# Mutating a minibinder against the PhiH1 repressor-like protein

The target is the PhiH1 repressor-like protein from Halobacteria.

Target sequence: MTIWDDRILEYIRAEGSGSPTELEESGYVRVSKSQISRRLRKLADHELLTHLGNGVYVITESGEEYLEGELDTGEDSAETSE

Starting minibinder: SPMTVEEMAAFLRRQAPIPVSKVSAEVARAFYEKQARRFAARLSDEEDRRRIIAITRSLMRETLELIARRQ

Every structure and outcome here is a computed prediction, and none has been tested experimentally.

## 1. V27G/R51E

In the binder, V27 on helix 2 rests against target I59, while R51 on helix 3 makes no lasting contact. Would V27G/R51E bind any differently from the parent sequence, our starting design?

Yes, it is predicted to bind far more weakly, with no reliable pose. Glycine removes the side chain that meets I59 and may loosen the helix, though the charge reversal could also contribute. Both mutations are dropped.

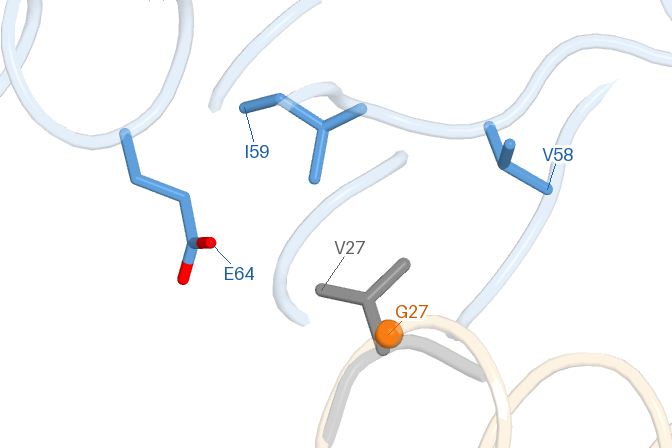
V27G is overlaid on the parent pose near target V58, I59 and E64, with the old side chain gray, the new residue orange and target residues blue. Throughout, dashed lines are the polar contacts of just the one model drawn; the text goes by what most predictions agree on, which may be fewer bonds.

## 2. K22S/V23F

Binder K22 ends helix 1, touching target T60 and sharing a backbone hydrogen bond with E61. In the binder's loop, V23 grazes target T50, V58, I59 and E61. Does K22S/V23F reduce binding?

Yes, predicted binding falls sharply, and the parent sequence stays. The mutant has no dependable placement. Serine could keep a backbone bond, so lost lysine packing or crowding by phenylalanine seems more likely.

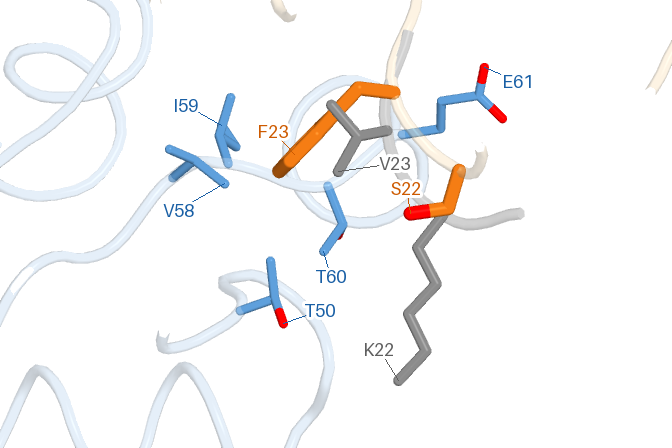
K22S/V23F is laid onto the parent pose beside target T50, V58, I59, T60 and E61.

## 3. V23L/Q35P

The binder's V23 makes only glancing contacts, while Q35 on helix 2 hydrogen-bonds to target S17. Is V23L/Q35P a help, a hindrance or neither?

It is a major predicted hindrance, leaves no convincing complex, and is set aside. Proline cannot replace glutamine's hydrogen bond and may kink the helix, although leucine could also fit poorly.

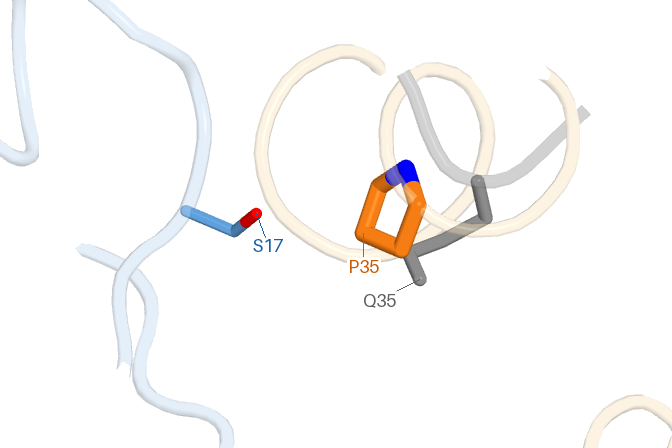
Q35P is superimposed on the parent pose next to target S17.

## 4. I18S/R38K

Binder I18 on helix 1 lies against L52 on a target strand, and binder R38 on helix 2 just reaches target E22. Does I18S/R38K gain or lose affinity?

It loses much of its predicted affinity, finds no settled pose, and is discarded. Lysine preserves the positive charge, so the likelier problem is that small, polar serine cannot cover the hydrophobic L52.

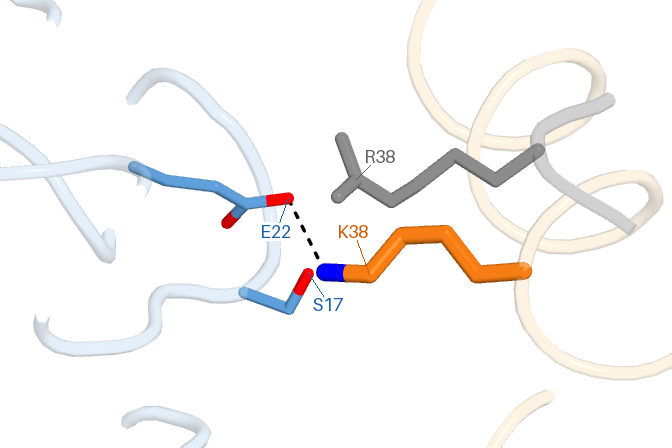
R38K is shown with target S17 and E22.

## 5. V27G/R38S

On binder helix 2, V27 meets target I59 and R38 brushes target E22. How does V27G/R38S compare with the parent sequence?

It is expected to underperform badly, with no trustworthy pose, so it is not kept. Both mutants containing V27G fare alike, which suggests that position 27 needs a side chain, though neither tests glycine alone.

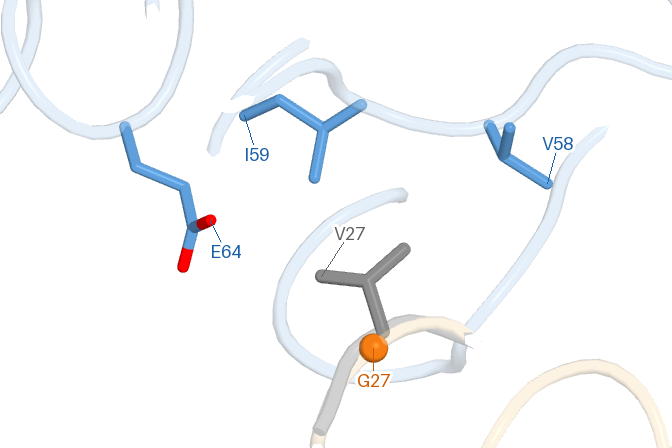
V27G is placed on the parent pose beside target V58, I59 and E64.

## 6. F31D/R70F

Binder F31 on helix 2 nestles against target S17, L52 and V58. From binder helix 3, R70 forms a salt bridge with target E61. Does F31D/R70F retain, exceed or fall short of the parent sequence's binding?

It falls far short in the prediction, lacks a clear binding position, and is rejected. Aspartate would put a charge against hydrophobic side chains, and phenylalanine cannot form the salt bridge. Either could be costly.

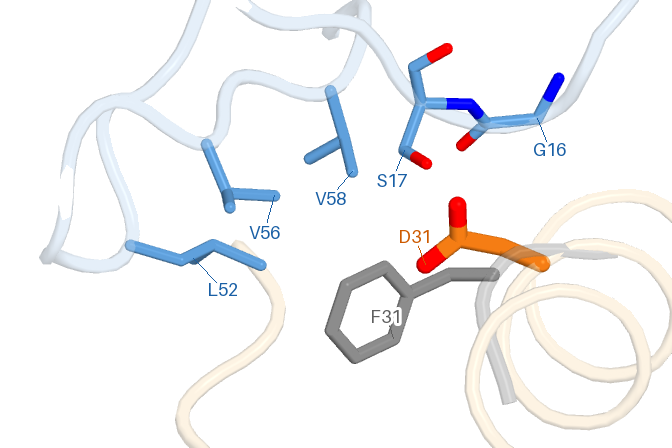
F31D is overlaid on the parent pose among target G16, S17, L52, V56 and V58.

## 7. F11Y/F31M

Binder F11 on helix 1 contacts target N54 and V56, while binder F31 covers target S17, L52 and V58. Would F11Y/F31M bind any differently?

Yes, modelled binding is far weaker and the pose uncertain, so the parent sequence stands. Flexible methionine may be a poor substitute for a flat ring, or tyrosine's extra hydroxyl may be hard to accommodate.

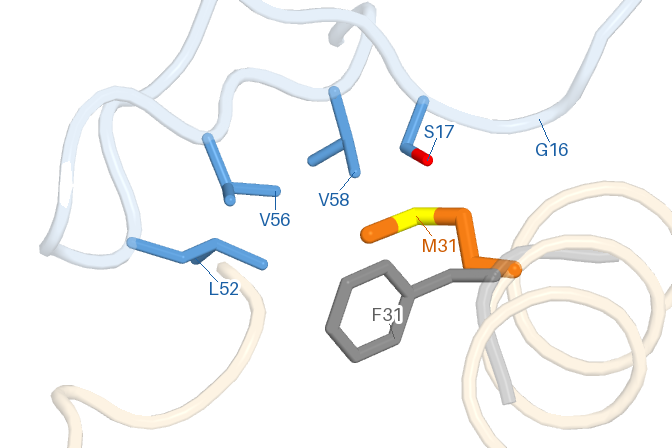
F31M is laid onto the parent pose among target G16, S17, L52, V56 and V58.

## 8. Q15Y/V23M

Binder Q15 on helix 1 leans on target L52 and hydrogen-bonds to the backbone of L52 and G53. Binder V23 only skims the surface. Does Q15Y/V23M reduce binding?

Yes, computed binding drops steeply, no credible pose emerges, and neither mutation is kept. Tyrosine probably cannot reproduce the geometry of glutamine's amide. Every mutant enlarging V23 also fares badly, so crowding there remains possible.

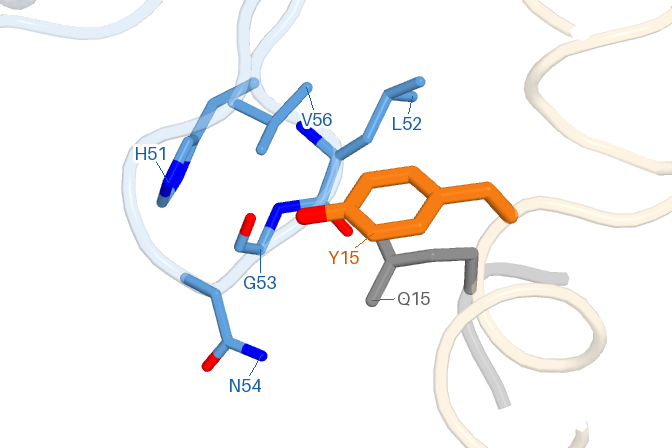
Q15Y is superimposed on the parent pose near target H51, L52, G53, N54 and V56.

## 9. K34R/R70K

Binder K34 on helix 2 hydrogen-bonds to the backbone and side chain of target S17 and forms a salt bridge with E22. Binder R70 pairs with target E61. Is K34R/R70K a help, a hindrance or neither?

It is a severe predicted hindrance, cannot be placed with confidence, and is dropped. Both charges survive, so shape probably matters: arginine's broad tip may not fit beside S17, or the shorter lysine may miss E61.

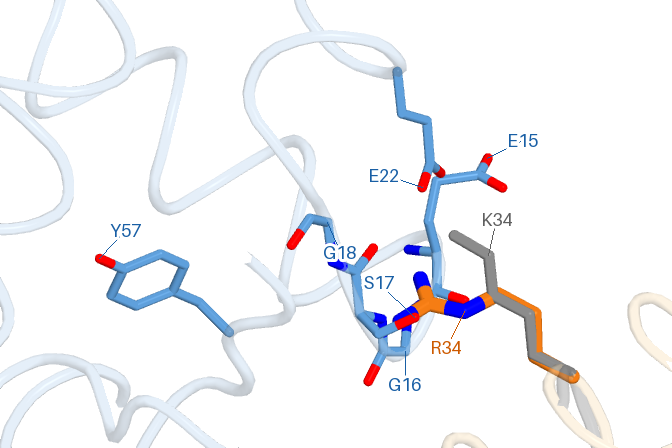
K34R is placed on the parent pose near target E15, G16, S17, G18, E22 and Y57.

## 10. S24V/F31A

In the binder's loop, S24 touches target E61 and hydrogen-bonds to E64, while binder F31 sits on target S17, L52 and V58. Does S24V/F31A gain or lose affinity?

It loses predicted affinity heavily and has no reliable pose, leaving the parent sequence unchanged. Valine has no hydroxyl to offer E64, and alanine would leave the ring's space empty. Both losses plausibly contribute.

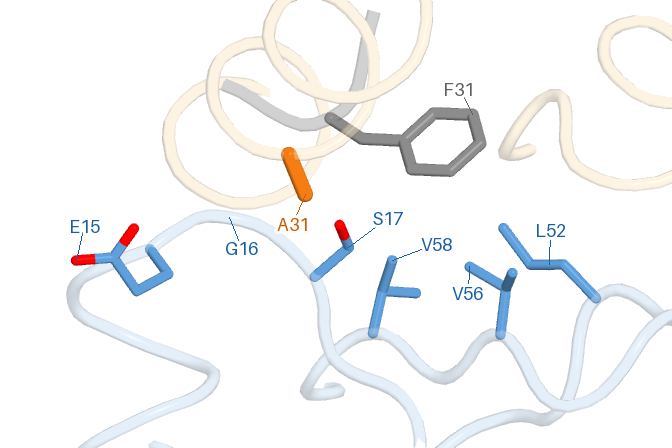
F31A is overlaid on the parent pose among target E15, G16, S17, L52, V56 and V58.

## 11. V27T/A30R

Along binder helix 2, V27 contacts target I59 and A30 scarcely reaches target G16. How does V27T/A30R compare with the parent sequence?

It is predicted to outperform it, and becomes the new parent sequence. Binder T27 packs against target V58 and I59 and hydrogen-bonds to E64, so threonine appears to keep valine's branched shape while adding a useful hydroxyl. Binder R30 hydrogen-bonds to the backbone of target R13, although this brings two positive charges close together. Either mutation, or both, could account for the gain.

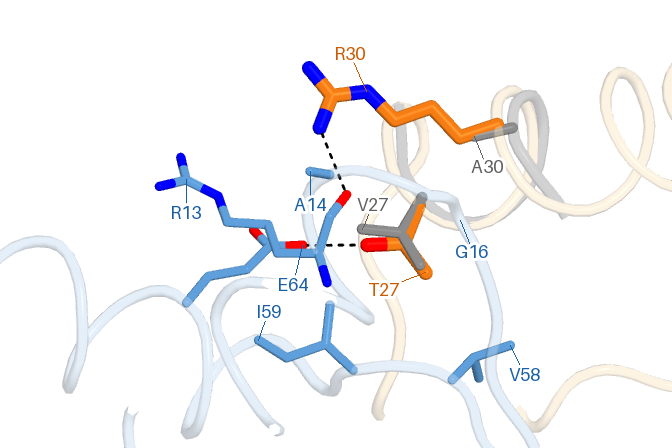
V27T/A30R is shown with target R13, A14, G16, V58, I59 and E64.

## 12. F11I/R30F

Binder F11 now rests on target N54, and binder R30 bonds to the backbone of target R13. Does F11I/R30F retain, exceed or fall short of the parent sequence's binding?

Its computed binding falls short, and it is not carried forward. Binder I11 hardly touches N54, F30 lies against target G16, and binder Q35 loses its hydrogen bond to target S17. The ring's packing may not repay the lost hydrogen bonds, though isoleucine could share responsibility.

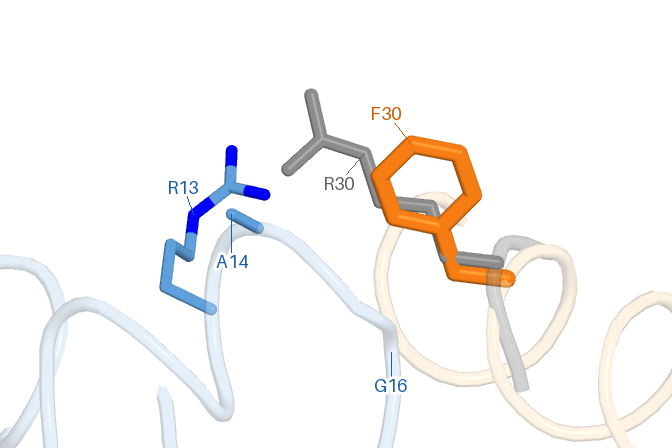
R30F is shown beside target R13, A14 and G16.

## 13. F11Y/K22L

Binder F11 contacts target N54, while binder K22 touches target T60 and bonds backbone to backbone with E61. Would F11Y/K22L bind any differently?

Yes, it is expected to bind far more weakly, with no settled pose, and is discarded. Leucine removes a positive charge near the target's acidic E61, which may be unfavorable. Both mutants containing F11Y also fare poorly, so the cause remains open.

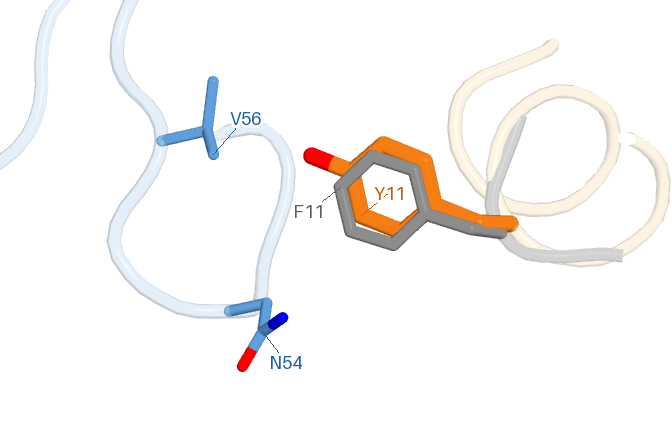
F11Y is laid onto the parent pose beside target N54 and V56.

## 14. S24W/R38H

Binder S24 tucks against target E61 and hydrogen-bonds to E64, while binder R38 lightly contacts target E22. Does S24W/R38H reduce binding?

Yes, predicted binding is greatly reduced, no convincing complex forms, and the parent sequence stays. Tryptophan is probably too bulky for this loop position and unlikely to reproduce serine's bond. Histidine's effect cannot be separated out.

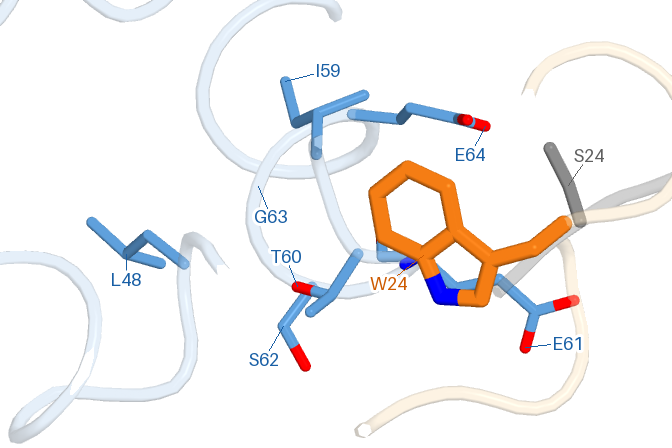
S24W is superimposed on the parent pose near target L48 and I59 through E64.

## 15. P19L/S21E

Near the end of binder helix 1, P19 lies against target T50, and S21 has no persistent contact. Is P19L/S21E a help, a hindrance or neither?

It is a predicted help, and both mutations join the parent sequence. Binder L19 grazes target L52 and V58, while E21 remains without a steady partner. Binder K22 gains packing against target T50, and binder R30's charge no longer sits close to target R13. However, binder S24 and F31 stop packing against target E61 and S17, respectively.

These mixed changes do not clearly explain the gain. Replacing proline may let helix 1 adopt a more favorable shape.

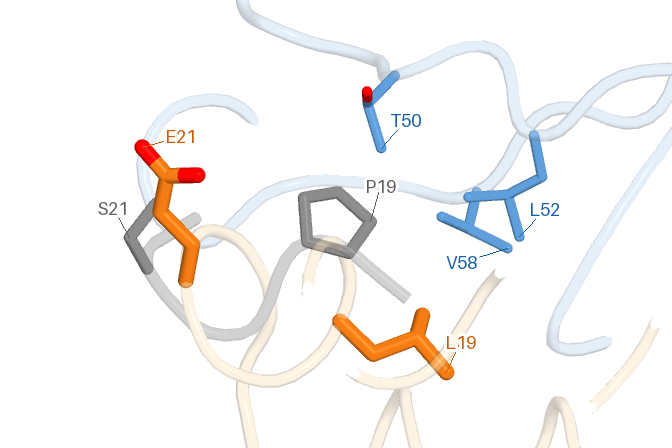
P19L/S21E is shown with target T50, L52 and V58.

## 16. F11Q/R30K

Binder F11 still touches target N54, and binder R30 holds the backbone of target R13. Does F11Q/R30K gain or lose affinity?

It loses a great deal of modelled affinity and is set aside. The binder adopts a different pose, in which neither Q11 nor K30 keeps a target contact. Lysine may lack the reach and geometry for arginine's backbone bond, but this mutant alone cannot distinguish that from an effect of glutamine.

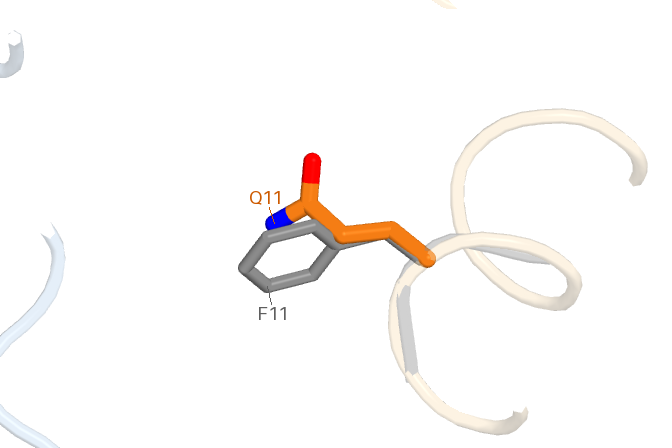
F11Q is shown with the parent binder laid onto the mutant's pose and no target residue near enough to draw.

## 17. F11Q/R49K

Binder F11 rests on target N54, whereas R49 on binder helix 3 makes no regular contact. How does F11Q/R49K compare with the parent sequence?

It is expected to outperform it, and takes over as the parent sequence. Binder Q11 only brushes N54, and K49 has no steady contact. Elsewhere, binder F31 regains its packing against target S17, and binder K34 gains a hydrogen bond to that serine.

The mutated residues' own contacts do not explain the improvement. Still, F11Q is tolerated here, which points toward R30K as the liability in the previous mutant.

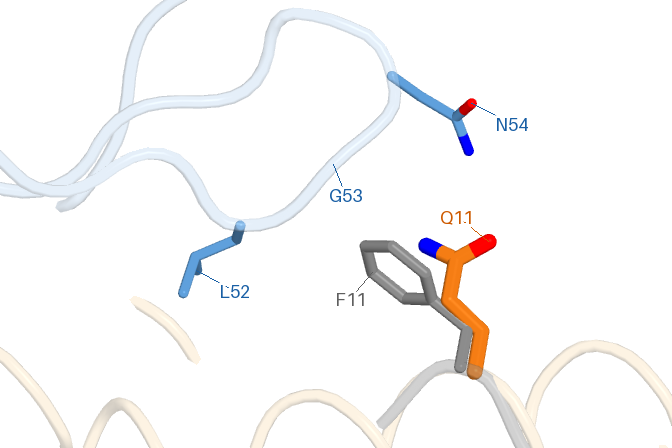
F11Q is shown near target L52, G53 and N54.

## 18. F31H/K34N

Binder F31 covers target S17, L52 and V58, while binder K34 bonds to target S17 and pairs with E22. Does F31H/K34N retain, exceed or fall short of the parent sequence's binding?

Its predicted binding falls far short, and it is dropped. The pose shifts, leaving binder H31 against only target L52 and binder N34 without a lasting contact. Binder Q15, K22 and S24 also lose their hydrogen bonds to target L52, E61 and E64, respectively. Histidine is smaller and more polar than phenylalanine, and asparagine lacks lysine's reach and charge, so together they may remove an anchor for the wider interface.

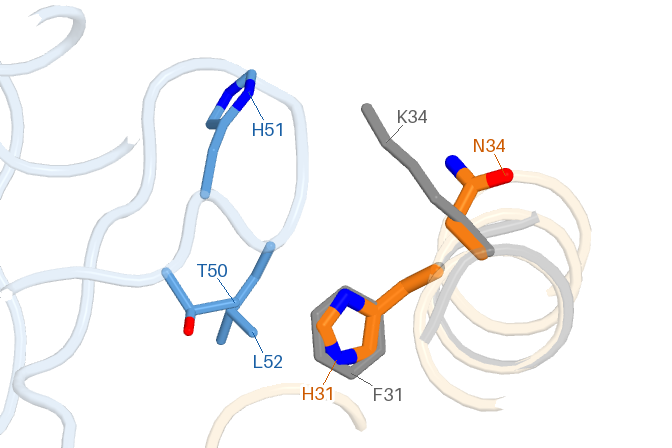
F31H/K34N is shown near target T50, H51 and L52, with the parent binder laid onto the mutant's pose.

## 19. R30Q/F31R

Binder R30 bonds to the backbone of target R13, again close to its positive charge, and binder F31 contacts target S17, L52 and V58. Would R30Q/F31R bind any differently?

Yes, computed binding is far weaker, with no dependable pose, so the parent sequence stands. Glutamine would ease the repulsion but may not reach the backbone. Arginine at position 31 puts a charge on a hydrophobic patch, which is probably costly.

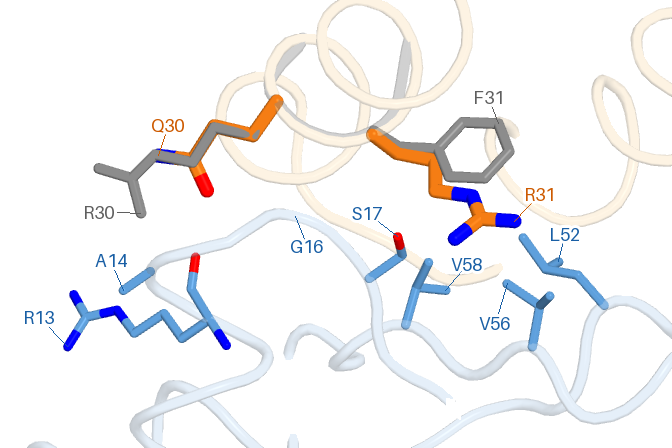
R30Q/F31R is overlaid on the parent pose among target R13, A14, G16, S17, L52, V56 and V58.

## What this target wants from a binder

The best design is mutant 17, which carries F11Q/P19L/S21E/V27T/A30R/R49K. It is predicted to bind far better than the starting design, with a confidently modelled interface.

Final sequence: SPMTVEEMAAQLRRQAPILVEKVSAETARRFYEKQARRFAARLSDEEDKRRIIAITRSLMRETLELIARRQ

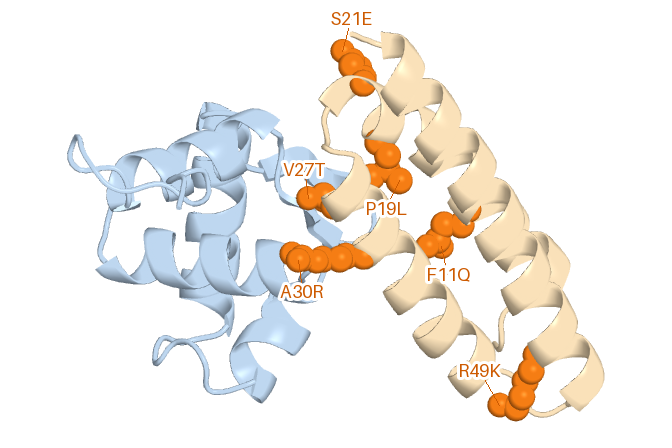
The whole final complex shows the target in pale blue, the binder in pale orange and the side chains that differ from the start as orange spheres.

The predictions favor hydrophobic cover for the target's strand residues. Binder I18, L19 and F31 gather on target L52, and F31 also reaches V58. Every mutant replacing that phenylalanine fares far worse, though always alongside another mutation.

Around this patch, they favor precisely placed polar groups. Binder Q15 and R30 bond to the target backbone at L52 and R13, and the small hydroxyl side chains of binder S24 and T27 both bond to target E64. Binder K34 engages target S17 and E22, while binder R70 and the backbone of K22 hold target E61. Position 11 does not appear to need an aromatic ring.

With the caution that all mutations come in pairs, the predictions argue against bulk at binder positions 23 and 24, glycine or proline in helix 2, serine at 18, tyrosine at 11 or 15, and replacing K22 or F31. At positions 30, 34 and 70, they suggest that keeping the charge may not be enough, because the side chain's length and shape must also suit its partner.